User: How does a nanobody grip a surface of strands and loops where charged side chains lie among small hydrophobic ones? The target is the tRNA-binding domain of methionine--tRNA ligase from Thermus thermophilus.

Target sequence: DFAKVELRVAEVLAAEKHPNADRLLVLRLSLGNEERTVVSGIAKWYRPEELVGKKVVLVANLKPAKLRGIESQGMILAAQEGEALALVTVEGEVPPGAVVK

Starting nanobody: EVQLVESGGGLVQPGGSLRLSCAASGFLFRIYAMSWVRQAPGKGLEWIGRIFVSGKTNYNPSLKSLVTISRDNSKNTLYLQMNSLRAEDTATYYCAKDTTTSEDGPGFEGIDYWGQGTTVTVSS

Predicted starting complex, target first:
Amino acid sequence: DFAKVELRVAEVLAAEKHPNADRLLVLRLSLGNEERTVVSGIAKWYRPEELVGKKVVLVANLKPAKLRGIESQGMILAAQEGEALALVTVEGEVPPGAVVK
Amino acid sequence: EVQLVESGGGLVQPGGSLRLSCAASGFLFRIYAMSWVRQAPGKGLEWIGRIFVSGKTNYNPSLKSLVTISRDNSKNTLYLQMNSLRAEDTATYYCAKDTTTSEDGPGFEGIDYWGQGTTVTVSS
Repeated sequence: DFAKVELRVAEVLAAEKHPNADRLLVLRLSLGNEERTVVSGIAKWYRPEELVGKKVVLVANLKPAKLRGIESQGMILAAQEGEALALVTVEGEVPPGAVVK
Repeated sequence: EVQLVESGGGLVQPGGSLRLSCAASGFLFRIYAMSWVRQAPGKGLEWIGRIFVSGKTNYNPSLKSLVTISRDNSKNTLYLQMNSLRAEDTATYYCAKDTTTSEDGPGFEGIDYWGQGTTVTVSS
């Protein structure tokens, strides 16, 4: 079952608040030779400016979906317990696009 | 609402240069790739090139030596610099919002919004 989910390291190139939803951020992610737009419900925990340059883990093989009018081309992983949320990242240095397994 | 307003078109002599601008509003300009497309009178659409959020560019090979695309995210503005213009470069030039993800992706199939265009005439 894990092998059916494609996980890739991505780097945040740009981030902005979603114009139509207070809890959503819109991120532009690099996978190396590909860029994707992803909408994520992390605005309560992260400001857009602090995300640029961060590495995140992207579920890369999801069907695109519109979230309040903006198409999202994947989902970034976060760990949450109660009111605490943290984005999942890589400890070491790997390039954007690296496979996570 | 998405608005893309091109400017800078006009009459130019062969061999001349021209810089077109595109003012963008109504969407998160910094998050999207942007493209330039042109249409000569009586012809089909021709994709010129694309600039990604990273700043990487991808050009139509037949036009690569003639054009440079740049963007200024602080001004929500897309630019097309054209040099050594020829009569066949006479066309309406369109700015476009681009959903293409891959650096090797197809030309204009990812384009979801277009400007009204600015006309460039190169008279011999």

Model: It has to cover nonpolar surface while finding partners for the polar groups it takes away from water. The structures and binding effects here are predictions, not measurements, and may be mistaken. Every swap is in the nanobody, and each mutant is built on and compared with the incumbent, the best design so far. Numbering is sequential along each chain, with no antibody scheme.

User: What does Thr101Asp do in CDR3?

Model: It gives a poorer predicted binder. Thr101 hydrogen-bonds to target Glu34 and pairs backbone to backbone with Glu35. Aspartate keeps that pairing and gains a salt bridge to target Arg28 and a hydrogen bond to Gln73, but puts a negative charge beside Glu34. Repulsion there may outweigh the gains.

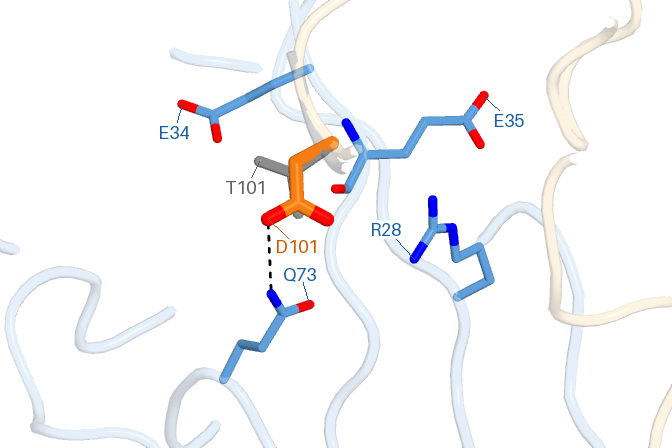
Thr101Asp, with the old side chain gray, the new one orange, and target Arg28, Glu34, Glu35 and Gln73 blue. Dashes in these pictures mark polar contacts in a single prediction; the text counts only contacts that most of the models share.

User: And Lys56Ser in CDR2?

Model: The calculation disfavors it. Lysine reaches the backbone of target Gly32, in a loop, and forms a hydrogen bond. Serine, probably too short for that, makes no lasting contact. The nanobody's Ile31 also loses touch with target Ala14 and Ala15.

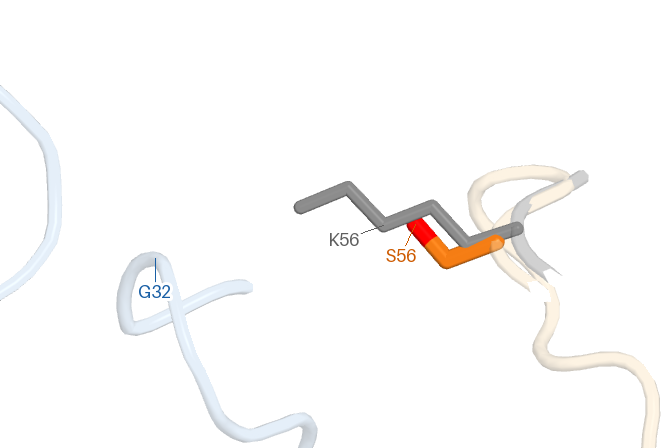
Lys56Ser with target Gly32.

User: What about Val53Lys in the same loop?

Model: This mutant is predicted to bind far more weakly. Val53 rests against target Leu13 and Arg28 while its backbone bonds to Glu35. With lysine, the nanobody has no reliable placement. A long, positive side chain plausibly fits badly beside a leucine and an arginine.

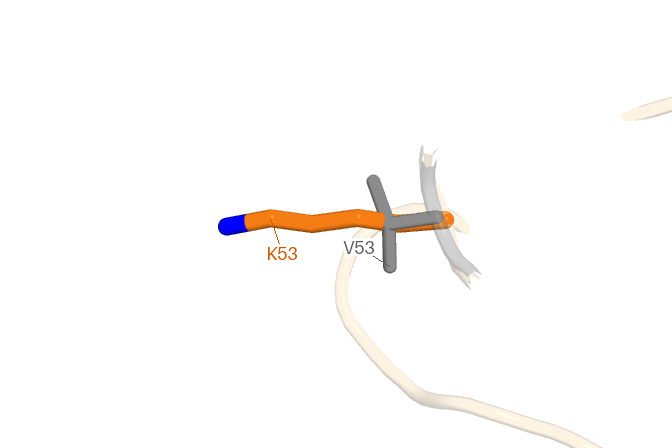
Val53Lys, with the old binder laid onto the new pose and no target residue near enough to draw.

User: How does Glu103Gln fare in CDR3?

Model: It performs about the same in silico, so glutamate stays. Glutamine still lies against target Asn33, although the backbone hydrogen bond to that residue goes. The negative charge itself seems to matter little.

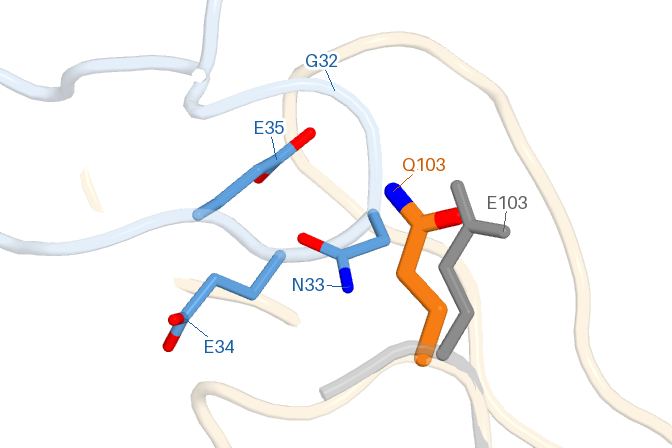
Glu103Gln with target Gly32, Asn33, Glu34 and Glu35.

User: What happens with Phe52His in CDR2?

Model: The swap is expected to reduce affinity. Both rings sit against target Glu35, and contacts shift around the nanobody's Thr101, which leaves the cause unclear. The smaller, more polar histidine may cover the glutamate's carbon chain less well.

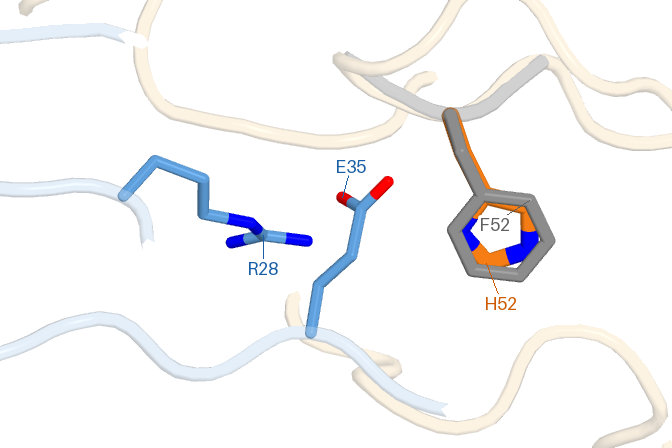
Phe52His with target Arg28 and Glu35.

User: And nearby Ser54Leu?

Model: It is a much poorer predicted binder. Ser54 hydrogen-bonds to target Glu35 through both its backbone and its hydroxyl. Leucine removes the hydroxyl and brings nonpolar bulk toward a carboxylate, a likely reason that no dependable binding geometry emerges.

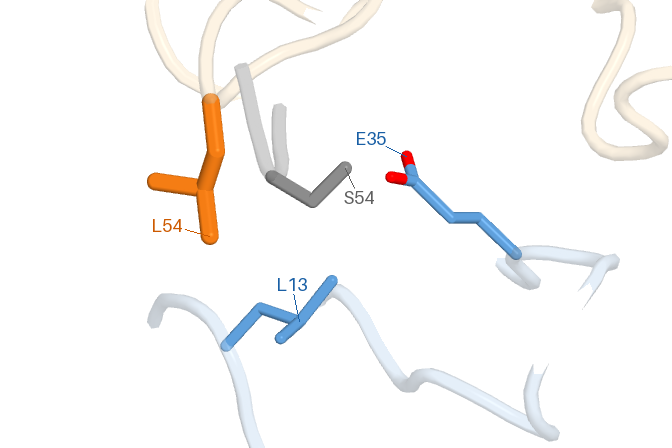
Ser54Leu with target Leu13 and Glu35.

User: What does Glu103Leu do?

Model: It outperforms the starting design in silico and becomes the incumbent. Leucine keeps the backbone hydrogen bond and contact with target Asn33, and also leans on Glu34, which the nanobody's Thr101 no longer rests against. Since glutamine makes little difference, the benefit probably comes from nonpolar contact with the backbone bond intact, rather than from losing the charge alone.

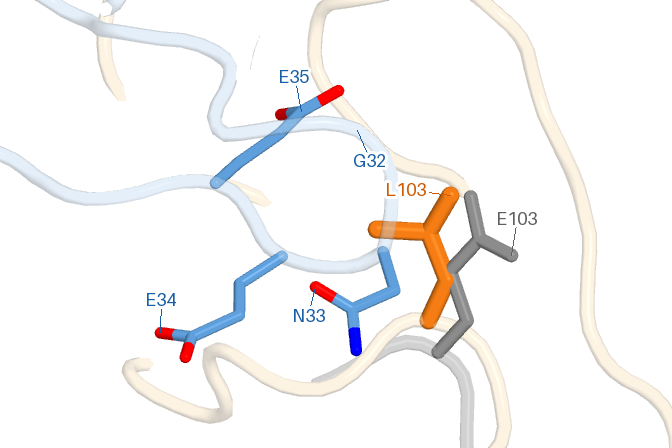
Glu103Leu with target Gly32, Asn33, Glu34 and Glu35.

User: With Leu103 in place, what about Thr99Tyr in CDR3?

Model: Predicted affinity is essentially unchanged, and threonine stays. It only grazes target Gln73, and tyrosine merely brushes Glu71 and Gln73, so the ring appears to find little to hold. The nanobody's Ile31 loses its backbone bond to target Arg28 without an evident net cost.

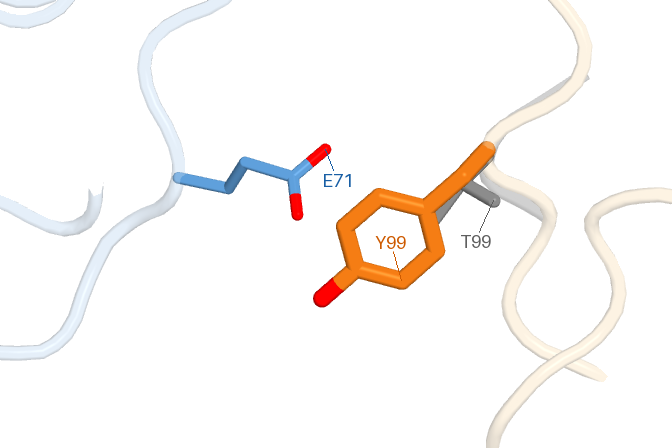
Thr99Tyr with target Glu71.

User: What if Leu28Arg in CDR1 comes together with Val53Trp in CDR2?

Model: The pair is strongly disfavored by the calculation. In the incumbent, Leu28 covers target Glu16, Pro19 and Val26, and Val53 sits against target Arg28. The mutant's position is too uncertain to assign contacts. Charge on a partly nonpolar patch or excess bulk at position 53 could be responsible, but the effects cannot be separated.

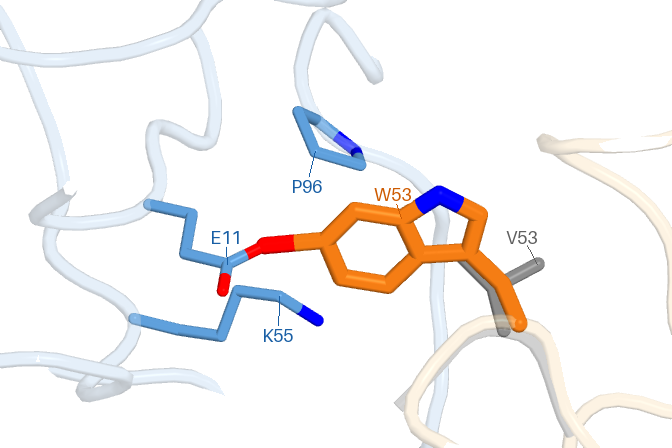
Val53Trp, with the old binder laid onto the new pose and target Glu11, Lys55 and Pro96 drawn.

User: How about Tyr32Leu in CDR1?

Model: The calculation has no real preference, so the incumbent stands. Tyrosine skims target Arg28, Thr37 and Ile70, while leucine skims just Arg28 and Thr37. Such light contacts suggest that the aromatic ring contributes little.

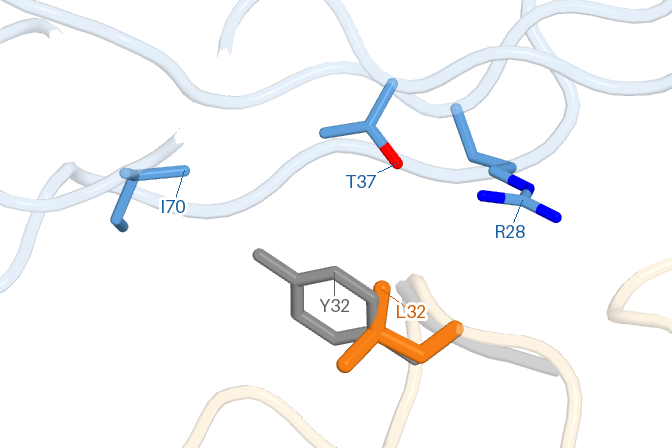
Tyr32Leu with target Arg28, Thr37 and Ile70.

User: And next to it, Ile31Leu?

Model: This mutant is predicted to bind more tightly and takes over as incumbent. Ile31 lies across the target's strands, touching Ala14, Ala15, Glu16, Val26, Arg28 and Thr37, with a backbone bond to Arg28. Leucine's side chain settles on Ala14, Glu16 and Val26, and its backbone now bonds to Thr37 as well as Arg28.

Its neighbors gain too: nanobody Arg30 hydrogen-bonds to the backbone of target Ala15, and nanobody Tyr32 closes onto target Thr37. Moving the side chain's branch farther from the backbone may let CDR1 seat better.

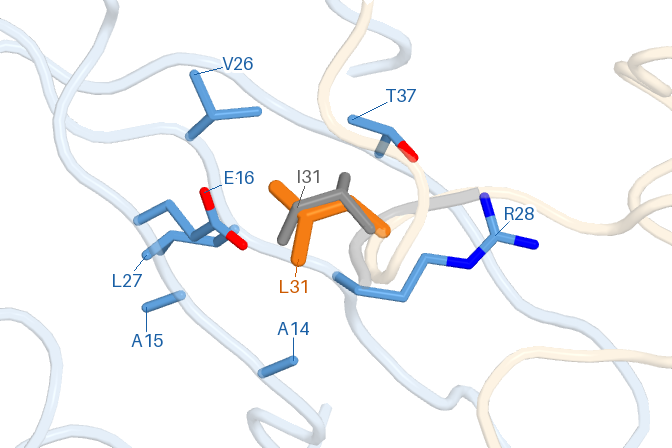
Ile31Leu with target residues including Ala14, Glu16, Val26, Arg28 and Thr37.

User: What comes of Ala33Tyr in CDR1 combined with Ser54Lys in CDR2?

Model: Together they are expected to reduce affinity sharply. The nanobody's Ala33 has only a glancing contact with target Arg28, whereas Ser54 bonds to target Glu35. The mutant gives no trustworthy complex, even though lysine could in principle pair with glutamate. Losing the small hydroxyl side chain would fit the Ser54Leu result, though the tyrosine may also crowd the interface.

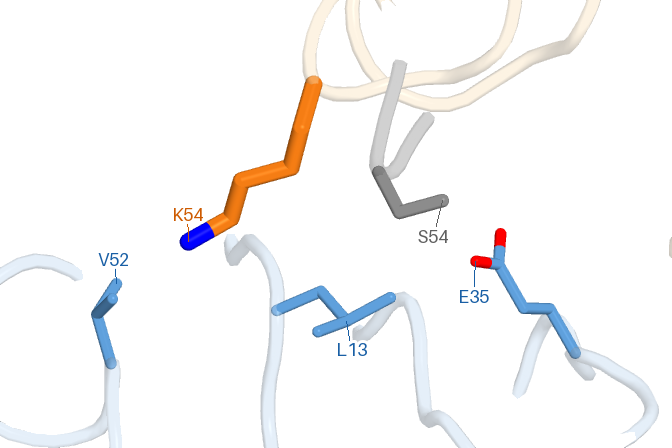
Ser54Lys with target Leu13, Glu35 and Val52.

User: What does Tyr32Thr do?

Model: It is about as good a predicted binder, and is not carried forward. Tyrosine now rests on target Thr37, while threonine has no persistent partner. As with leucine, removing the ring seems to cost little.

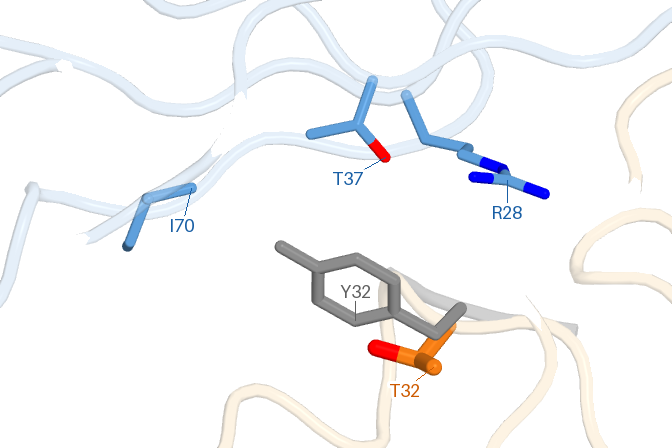
Tyr32Thr with target Arg28, Thr37 and Ile70.

User: And Leu103Pro with Gly105Ser, both in CDR3?

Model: The mutant underperforms by a wide margin in silico. Proline still touches target Asn33 but loses leucine's backbone bond to it, along with the Glu34 contact. Neither residue at position 105 holds onto the target. Proline lacks an amide hydrogen, but Glu103Gln also loses that bond without harm, so the bond alone is an unlikely explanation. Either swap might distort the loop by restricting its backbone.

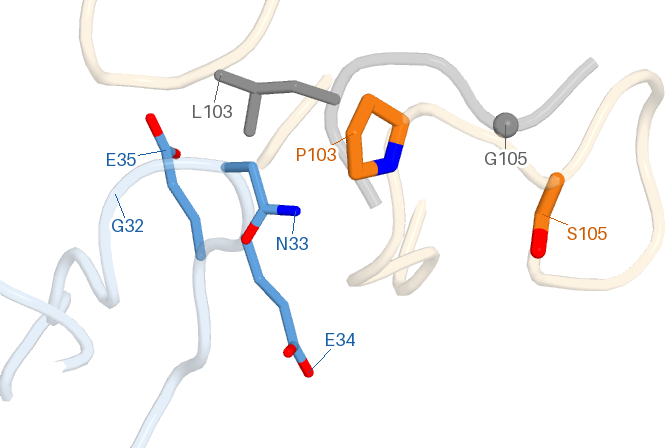
Leu103Pro and Gly105Ser with target Gly32, Asn33, Glu34 and Glu35.

User: What about Arg30Lys in CDR1 alongside Ser54Tyr in CDR2?

Model: Binding is predicted to be far weaker. Arg30 forms a salt bridge with target Glu16 and bonds to the Ala15 backbone. Whether lysine could do likewise is unclear, because the mutant cannot be placed with confidence. Tyrosine has a hydroxyl but probably holds it too far out to replace serine's at target Glu35. That fits the other Ser54 swaps without clearing Arg30Lys.

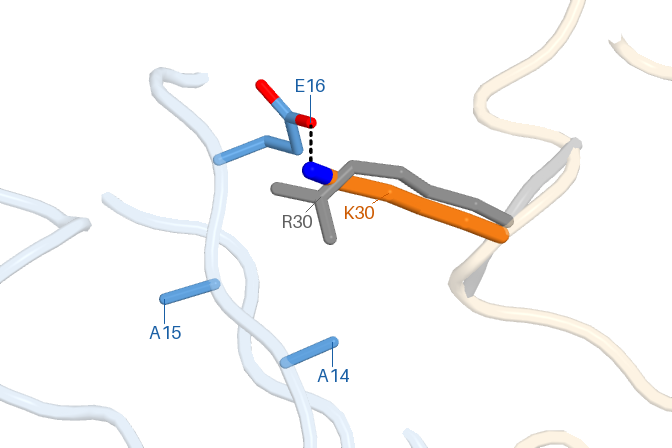
Arg30Lys with target Ala14, Ala15 and Glu16.

User: How does Leu31Phe fare?

Model: It is heavily disfavored by the calculation. Phenylalanine keeps leucine's contacts and backbone bonds and also reaches target Ala15, Leu27 and Arg28. However, nanobody Leu28 and Arg30 no longer nestle against target Glu16, and nanobody Tyr32 leaves target Thr37. The larger ring may gain its own contacts by unseating its neighbors.

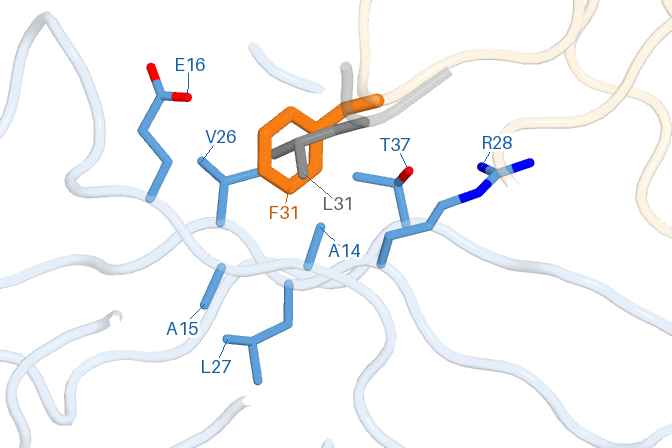
Leu31Phe with target residues including Ala15, Glu16, Val26, Leu27 and Arg28.

User: What about Phe52Trp in CDR2 with Pro106Met in CDR3?

Model: The pair is slightly favored by the calculation, making this mutant the incumbent. Tryptophan lies against target Glu35 as phenylalanine does, and neither proline nor methionine at 106 keeps a target contact, so the contacts do not explain the gain. A broader ring or a freer CDR3 could help, and neither swap can be credited alone.

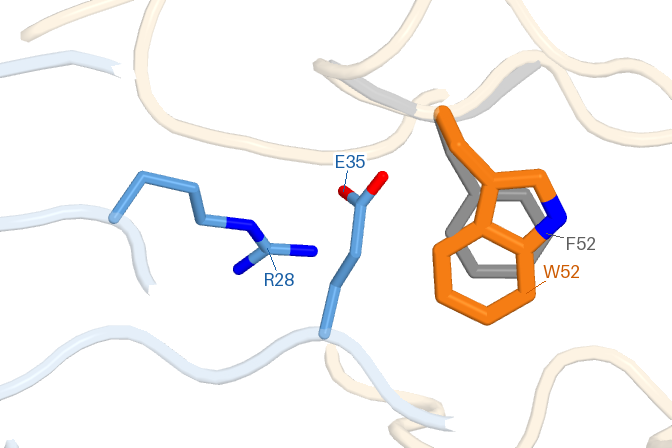
Phe52Trp with target Arg28 and Glu35.

User: Which design is best overall?

Model: The one carrying Ile31Leu, Phe52Trp, Glu103Leu and Pro106Met. It is a far better predicted binder than the starting nanobody, and its interface is modelled with confidence.

Final sequence: EVQLVESGGGLVQPGGSLRLSCAASGFLFRLYAMSWVRQAPGKGLEWIGRIWVSGKTNYNPSLKSLVTISRDNSKNTLYLQMNSLRAEDTATYYCAKDTTTSLDGMGFEGIDYWGQGTTVTVSS

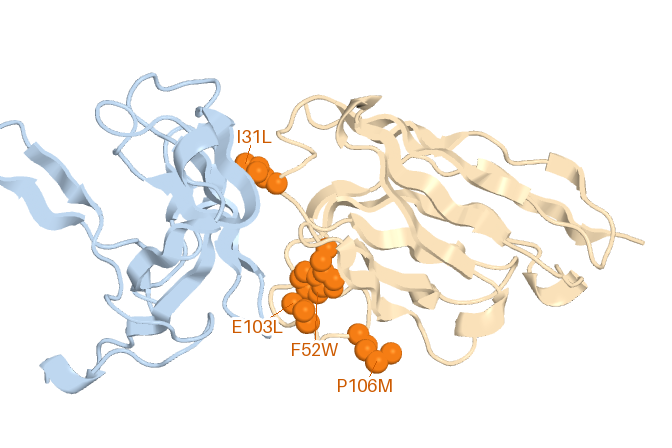
The whole final complex, with the target pale blue, the nanobody pale orange, and side chains that differ from the start as orange spheres.

User: So what does this target want from a binder?

Model: The predictions favor closely fitting nonpolar side chains around a network of hydrogen bonds. In CDR1, position 31 does best with leucine over target Ala14, Glu16 and Val26, ahead of isoleucine and far ahead of phenylalanine. Nanobody Leu28 adds nonpolar cover and Arg30 pairs with target Glu16, though neither is changed alone.

Target Glu35 is the hub for CDR2. The calculations favor compact valine at nanobody position 53, serine with its short hydrogen-bonding side chain at 54, and a large aromatic ring at 52. Lysine is preferred to serine at 56, although its bond to the target is absent from the final model.

In CDR3, they favor uncharged Thr101 and nonpolar Leu103, whose backbones pair with target Glu35 and Asn33 respectively. Nanobody positions 32 and 99 tolerate the swaps tried, with no predicted gain.

The predictions argue against an acid at 101 beside target Glu34, histidine at 52, bulkier residues at 31, 53 or 54, and proline at 103 combined with serine at 105. Extra contacts at one residue appear to help only when the surrounding loop still fits.